# Reshaping a nanobody against a Roadblock/LAMTOR2 domain protein

Let's begin with a lysine. It sat at the tip of the last helix of our target, a Roadblock/LAMTOR2 domain-containing protein from Thermococcus, offering a long hydrocarbon stem and a positive charge. The binder was a nanobody, numbered here sequentially along its chain. Every structure and every effect on binding was computed, and none was measured.

Target sequence: MGLLDRLRKLLRPESQEFLDFKDMLLRKFEISGFLLATTEGLPIGGTLESPEELSAKLPELKKGLAEIEPSNDYLVITPSAVYCILQVTSDVMMLTKGTRVLTWEEIEELKLATREELKL

Starting nanobody: QVQLQESGGGLVQAGGSLRLSCKASGIILSKYFVTWYRQAPGKERELVALIIPKGRTNTVDSVKGRFTISRDNVQNTVYLEMNNLKPEDTAVYYCNAKDILTDVSYWGQGTQVTVSS

Here is the predicted structure of the unmutated complex.
Amino acid sequence: MGLLDRLRKLLRPESQEFLDFKDMLLRKFEISGFLLATTEGLPIGGTLESPEELSAKLPELKKGLAEIEPSNDYLVITPSAVYCILQVTSDVMMLTKGTRVLTWEEIEELKLATREELKL
Amino acid sequence: QVQLQESGGGLVQAGGSLRLSCKASGIILSKYFVTWYRQAPGKERELVALIIPKGRTNTVDSVKGRFTISRDNVQNTVYLEMNNLKPEDTAVYYCNAKDILTDVSYWGQGTQVTVSS
Repeated sequence: MGLLDRLRKLLRPESQEFLDFKDMLLRKFEISGFLLATTEGLPIGGTLESPEELSAKLPELKKGLAEIEPSNDYLVITPSAVYCILQVTSDVMMLTKGTRVLTWEEIEELKLATREELKL
Repeated sequence: QVQLQESGGGLVQAGGSLRLSCKASGIILSKYFVTWYRQAPGKERELVALIIPKGRTNTVDSVKGRFTISRDNVQNTVYLEMNNLKPEDTAVYYCNAKDILTDVSYWGQGTQVTVSS
């Protein structure tokens, strides 16, 4: 990475939005992808494909899970992946995709880190 | 005392443009999730556009490509630039500033946008 490229990166912090956060998610939680969306289905940011479609579906998915058991947060485990469906704040939801089942203590840590990232 | 004041509404013909402003006093808008909502008569209030503290923006599908939200930190003002307006865009437009960590939020009183055919 040359000097000009480093200067461009420093001068356009919005274009580098969430990159350090993505790396932390992978290293600490083995999360390879994520999506942040409003509870009204508007994408805020993330790395998952089709963010508009996923963001629109995420509130309805969580509502459906809540009909089985009301909760703020859900873990969905499949043979190929572990997903977290999280209520990060009253207005912001997060979907994560990873390989490791997080403890509930780790989920609260993840939610806290995500809130701090959103404040930036 | 926190105040949000919307302005820039009015009557415009279909295909026209308006720029709404949400000017704040008593808070620094760049530290808040700032959202434009709209409410047409007899309908529920709906989200239109959002800007977060980091500066990332998004808009709902029905206005994507026509509406742009932006922020001027020096003027402590958030804008909604509305282009190619349609009669279905007729509504009272509200600005909301929310501290995502505390859930404290503030609303403006709204500004009327009327799009005639």

That lysine was the target's K119, and the nanobody's P53 and L101 lay against it. The rest of CDR3 reached the target's T89 to V92, while CDR2 met an exposed stretch from L42 to G45, along with E17, F18 and E117. Each step was compared with the parent sequence, the best design up to that point.

## 1. K54->N and L101->S

With K54->N in CDR2 and L101->S in CDR3, computed binding went down. K54 had formed a salt bridge with the target's E117 and rested on F18 and L120, while L101 had covered the target's R115 and K119. The variant could not be placed reliably. Both swaps shortened a contacting side chain, so either could have been responsible.

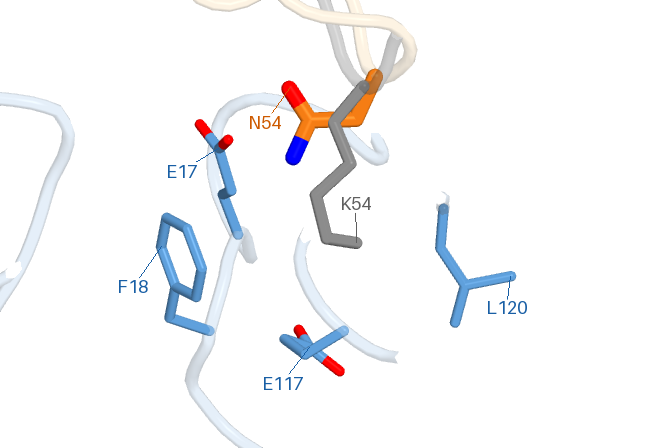
K54->N, overlaid on the parent's pose near E17, F18, E117 and L120, with the old side chain gray, the new one orange and target residues blue. In every panel, a dashed line is a polar contact in that particular model; the text counts only contacts that most of the models share.

## 2. L101->Y

The swap L101->Y was predicted to bind worse. Leucine had lain against the target's R115 and K119, whose long stems can support a nonpolar neighbor. Tyrosine gave no trustworthy pose, so we can only infer that its rigid ring suited that spot less well.

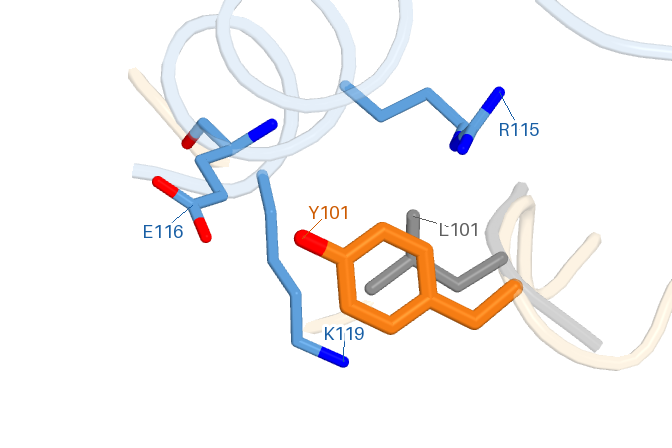
L101->Y beside the target's R115, E116 and K119.

## 3. R56->M

After R56->M in CDR2, the modelled interaction got much stronger. Arginine had made a salt bridge with the target's E17 and a hydrogen bond to the backbone of I44. Methionine gave up both and settled against the target's E17 and F18, where a flexible, nonpolar chain plausibly suited the aromatic ring.

Elsewhere, the binder's K54 left the target's L120, but its K31 gained a backbone hydrogen bond to the target's K119, and its D99 a salt bridge to that same lysine. M56 joined the parent sequence.

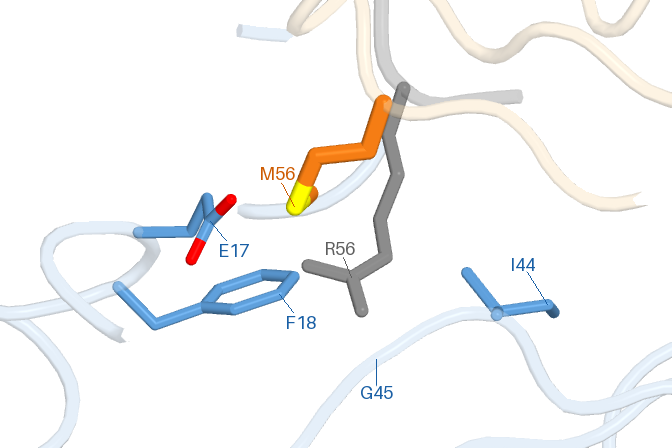
R56->M among the target's E17, F18, I44 and G45.

## 4. I52->N and I100->P

Together, I52->N in CDR2 and I100->P in CDR3 were expected to reduce affinity sharply. I52 had met the target's I44, and I100 had touched the target's T89, L118 and K119. No dependable pose emerged. Asparagine put a polar group at a hydrophobic contact and proline constrained the loop, but their effects could not be separated.

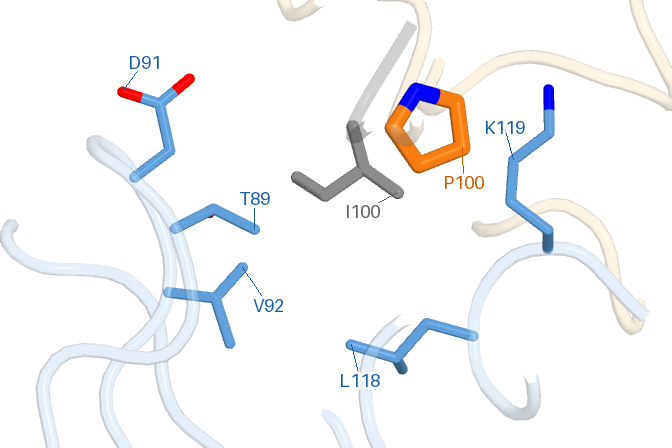
I100->P, overlaid on the parent's pose near the target's T89, D91, V92, L118 and K119.

## 5. K54->N and M56->N

Computed binding fell a long way with K54->N and M56->N. Both original residues had leaned on the target's F18, and K54 had also paired with the target's E117. The new arrangement was uncertain, though two short, neutral amides would probably struggle to cover that ring and could not replace the salt bridge.

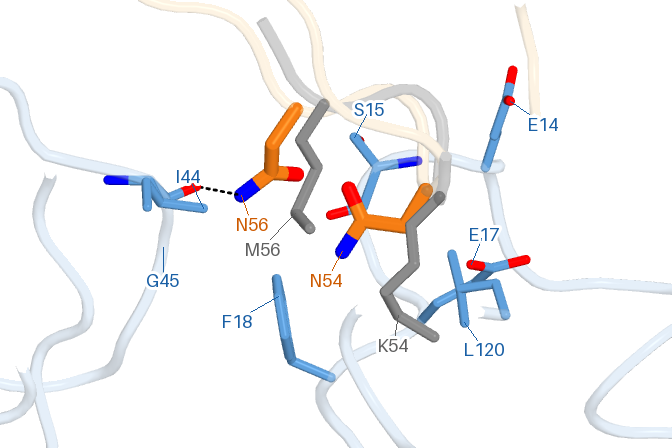
K54->N and M56->N with the target's E14, S15, E17, F18, I44, G45 and L120.

## 6. L101->A

Trimming CDR3 with L101->A was expected to hurt a great deal. Alanine still touched the target's K119 but no longer reached R115. The binder's K31, D99 and I100 all lost their contacts with the target's K119, although K54 regained the target's L120. Leucine therefore seemed to steady its neighbors on the helix as well as making contacts of its own.

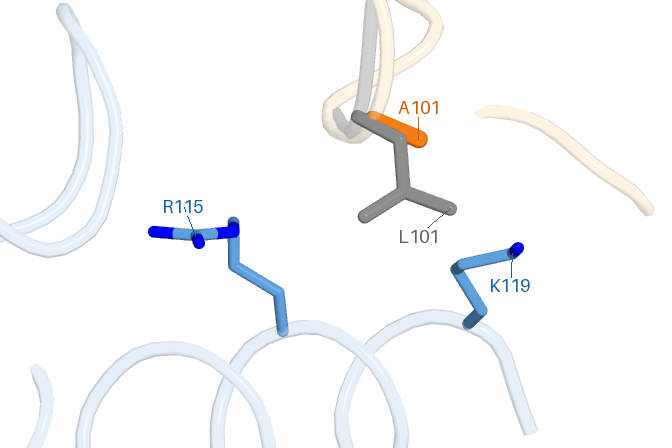
L101->A next to the target's R115 and K119.

## 7. I52->V and D103->S

The variant carrying I52->V and D103->S was predicted to bind far worse, and its position on the target was unresolved. I52 had touched the target's I44. D103, in CDR3, had hydrogen-bonded to the target's S90 while sitting near the like-charged D91. Removing that possible repulsion was not enough to make the pair of swaps favorable.

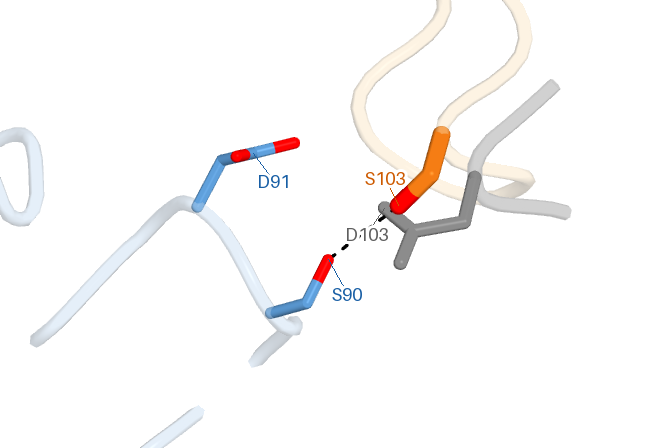
D103->S near the target's S90 and D91.

## 8. D103->Y

With D103->Y alone, the modelled interaction became much weaker. Aspartate had offered a compact hydrogen-bond acceptor to the target's S90. Tyrosine carries its hydroxyl much farther out and probably could not reproduce that geometry, though there was no reliable pose to check.

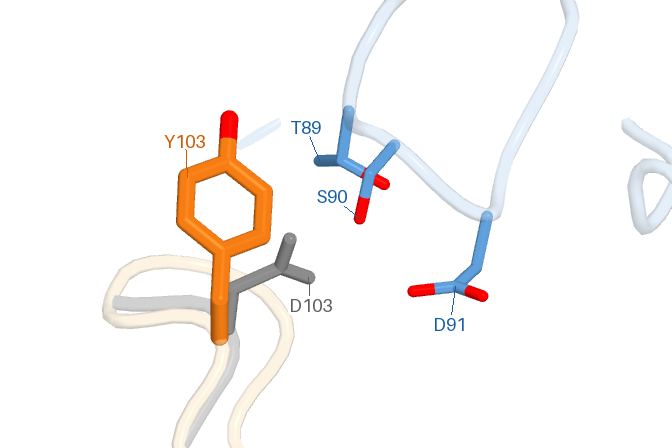
D103->Y by the target's T89, S90 and D91.

## 9. M56->K

The swap M56->K was expected to reduce affinity. Lysine left methionine's place on the target's E17 and F18 and lay against I44 instead. The binder's K54 returned to the target's L120, and K31 and D99 let go of the target's K119, largely reversing step 3. Since arginine and lysine both trailed methionine, this position appeared to prefer a nonpolar chain to a positive one, despite the nearby glutamate.

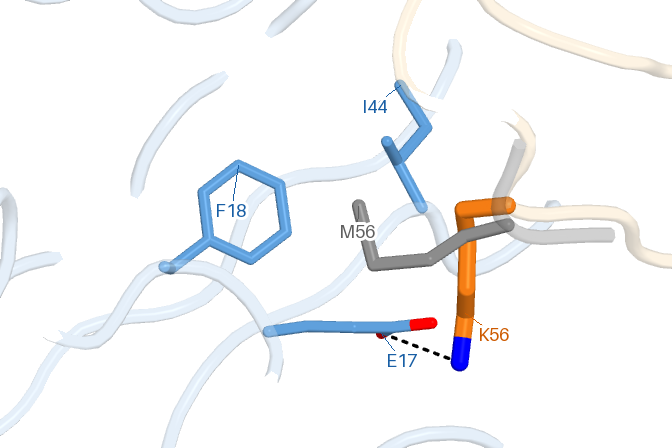
M56->K with the target's E17, F18 and I44.

## 10. I100->A

Computed binding went up substantially with I100->A. Isoleucine had touched the target's T89, L118 and K119, and alanine kept only L118. Around it, however, the binder's D99 closed onto the target's K119, its D103 onto T89, and its framework residue L47 onto T38. A reasonable inference is that the smaller side chain let the nanobody sit more snugly. A100 was carried forward.

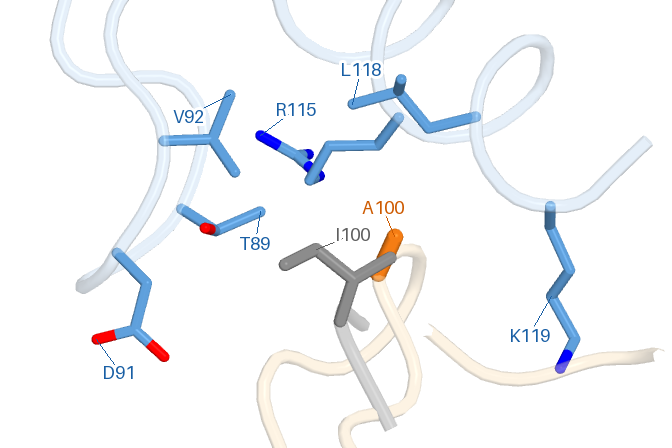
I100->A amid the target's T89, D91, V92, R115, L118 and K119.

## 11. L101->N

The swap L101->N was predicted to bind much worse. In the current parent sequence, leucine lay on the target's E116 and K119 and made a backbone hydrogen bond with R115. Asparagine, similar in size but polar, yielded no convincing pose. Taken with the tyrosine and alanine variants, this suggested a need for both leucine's shape and its nonpolar surface.

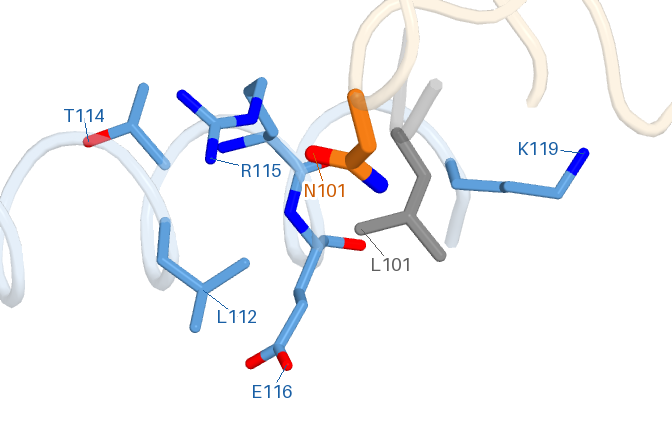
L101->N, overlaid on the parent's pose along the target's L112, T114, R115, E116 and K119.

## 12. Y32->Q

In CDR1, Y32->Q left computed binding about the same. Tyrosine had only grazed the target's K119, and glutamine did likewise, so there was apparently little to gain or lose. The parent sequence kept Y32.

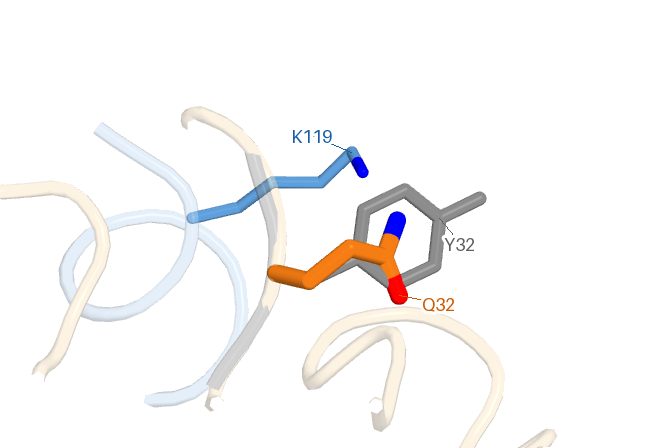
Y32->Q near the target's K119.

## 13. F33->W

Next door, F33->W was expected to hurt badly. Phenylalanine had nestled among the target's I44, V92 and L118, a hydrophobic cluster well suited to an aromatic ring. Tryptophan could not be modelled there with confidence, perhaps because its double ring was too large.

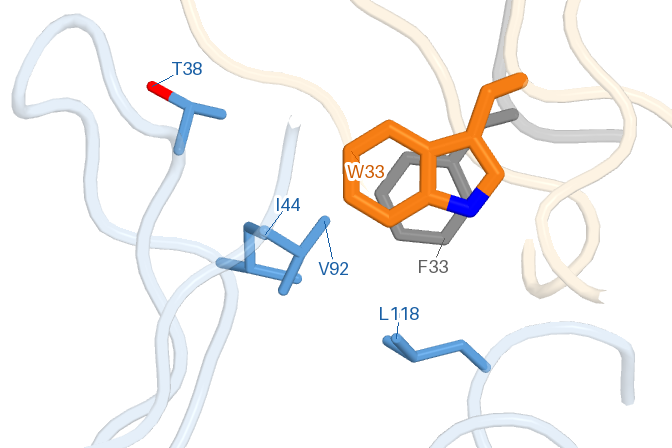
F33->W facing the target's T38, I44, V92 and L118.

## 14. T59->V and K98->R

The pairing of T59->V in CDR2 with K98->R in CDR3 was expected to enhance affinity. Valine, like threonine, only brushed the target's L42. Arginine kept lysine's salt bridge with the target's D91 but dropped its hydrogen bond to S90, and the binder's L47 picked up a contact with the target's L42. These small shifts did not reveal which swap mattered. Both entered the parent sequence.

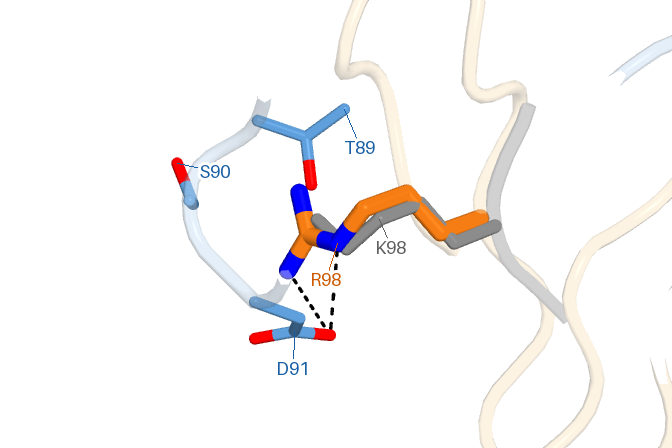
K98->R beside the target's T89, S90 and D91.

## 15. R98->G

Removing that side chain with R98->G made little difference to computed binding. Arginine's salt bridge with the target's D91 vanished, and glycine made no lasting contact. The charge pair thus looked dispensable, possibly because water competes well for such partners. R98 stayed, since glycine brought no clear gain.

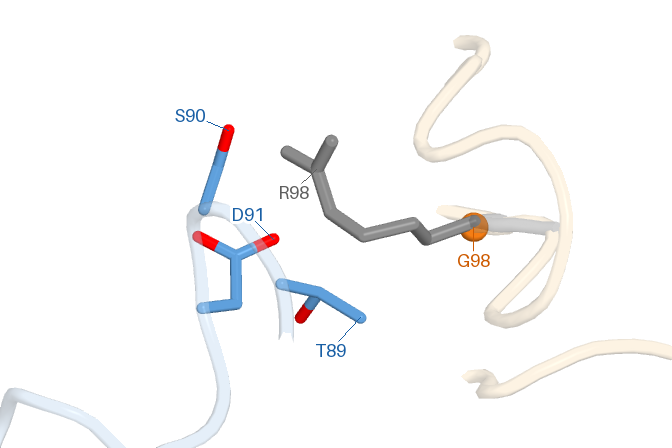
R98->G with the target's T89, S90 and D91.

## 16. D103->S

On its own, D103->S sent computed binding steeply down. Aspartate by now rested on the target's T89 and S90, hydrogen-bonding to both the side chain and the backbone of S90. Serine gave no settled pose, and presumably lacked the reach and the forked carboxylate for that grip. This swap could have accounted for step 7, leaving the effect of I52->V unknown.

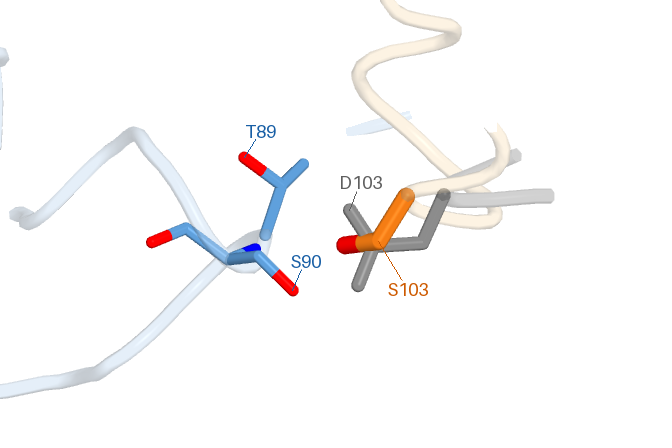
D103->S, overlaid on the parent's pose at the target's T89 and S90.

## 17. N58->I

In CDR2, N58->I was predicted to bind about as well as the parent sequence. Isoleucine lost asparagine's hydrogen bond to the backbone of the target's P43, kept L42 and added I44. The binder's F33 shifted from the target's I44 to L118, its L101 gained contact with R115 and E116, and its L47 slipped off T38 and L42. Gains and losses seemed to cancel, and N58 remained.

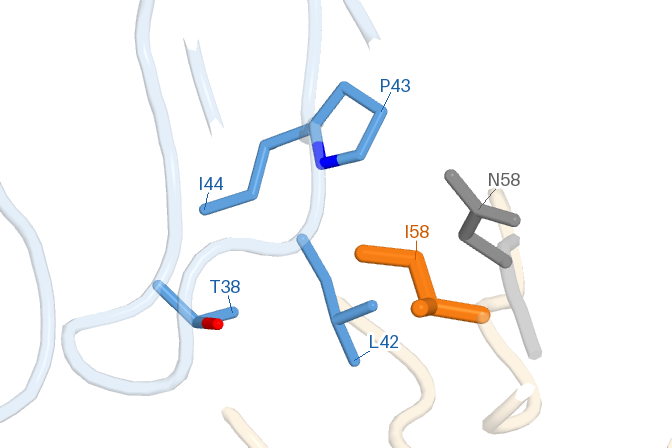
N58->I along the target's T38, L42, P43 and I44.

## 18. N58->F

With N58->F, the modelled interaction was essentially unchanged. The ring spread across the target's L42, P43 and I44 in place of the hydrogen bond. The binder's F33 moved from the target's I44 to L118, and its L50 from L42 to I44, while its L47 traded L42 for a backbone hydrogen bond with E40. This stretch apparently accepted polar and nonpolar partners about equally, and N58 was kept.

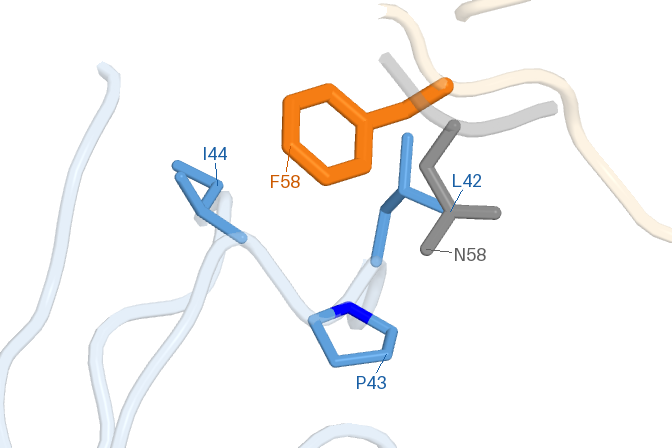
N58->F over the target's L42, P43 and I44.

## The resulting design

The best design was the one from step 14, carrying R56->M, T59->V, K98->R and I100->A. It was predicted to bind far better than the starting nanobody, with a confidently modelled interface.

Final nanobody: QVQLQESGGGLVQAGGSLRLSCKASGIILSKYFVTWYRQAPGKERELVALIIPKGMTNVVDSVKGRFTISRDNVQNTVYLEMNNLKPEDTAVYYCNARDALTDVSYWGQGTQVTVSS

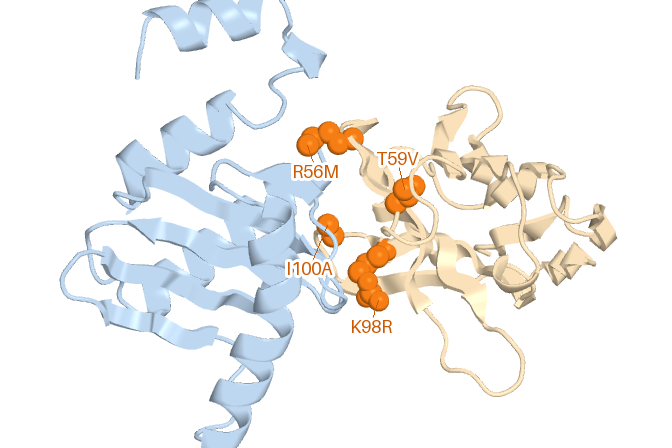
The whole final complex, with the target pale blue, the binder pale orange and side chains that differ from the start as orange spheres.

## What this target wanted

So what did the predictions favor? At the target's last helix, they favored leucine at binder position 101 against K119, with a small alanine at 100 against L118. Better designs also had the binder's D99 and K31 engaging that lysine, though neither was swapped. The binder needed aspartate at 103 for the target's S90, phenylalanine at 33 for the cluster around I44 and V92, and a flexible nonpolar methionine at 56 for F18. The binder's I52 and K54 were sensible to keep, but were only ever changed alongside other residues.

The predictions argued against a positive charge at binder position 56, tryptophan at 33, isoleucine's bulk at 100, smaller, polar or aromatic replacements at 101, and loss of the carboxylate at 103. Positions 32, 58 and 98 tolerated the swaps tried. Salt bridges alone were a poor guide, and the largest predicted gains came when one side chain gave up contacts and its neighbors made new ones.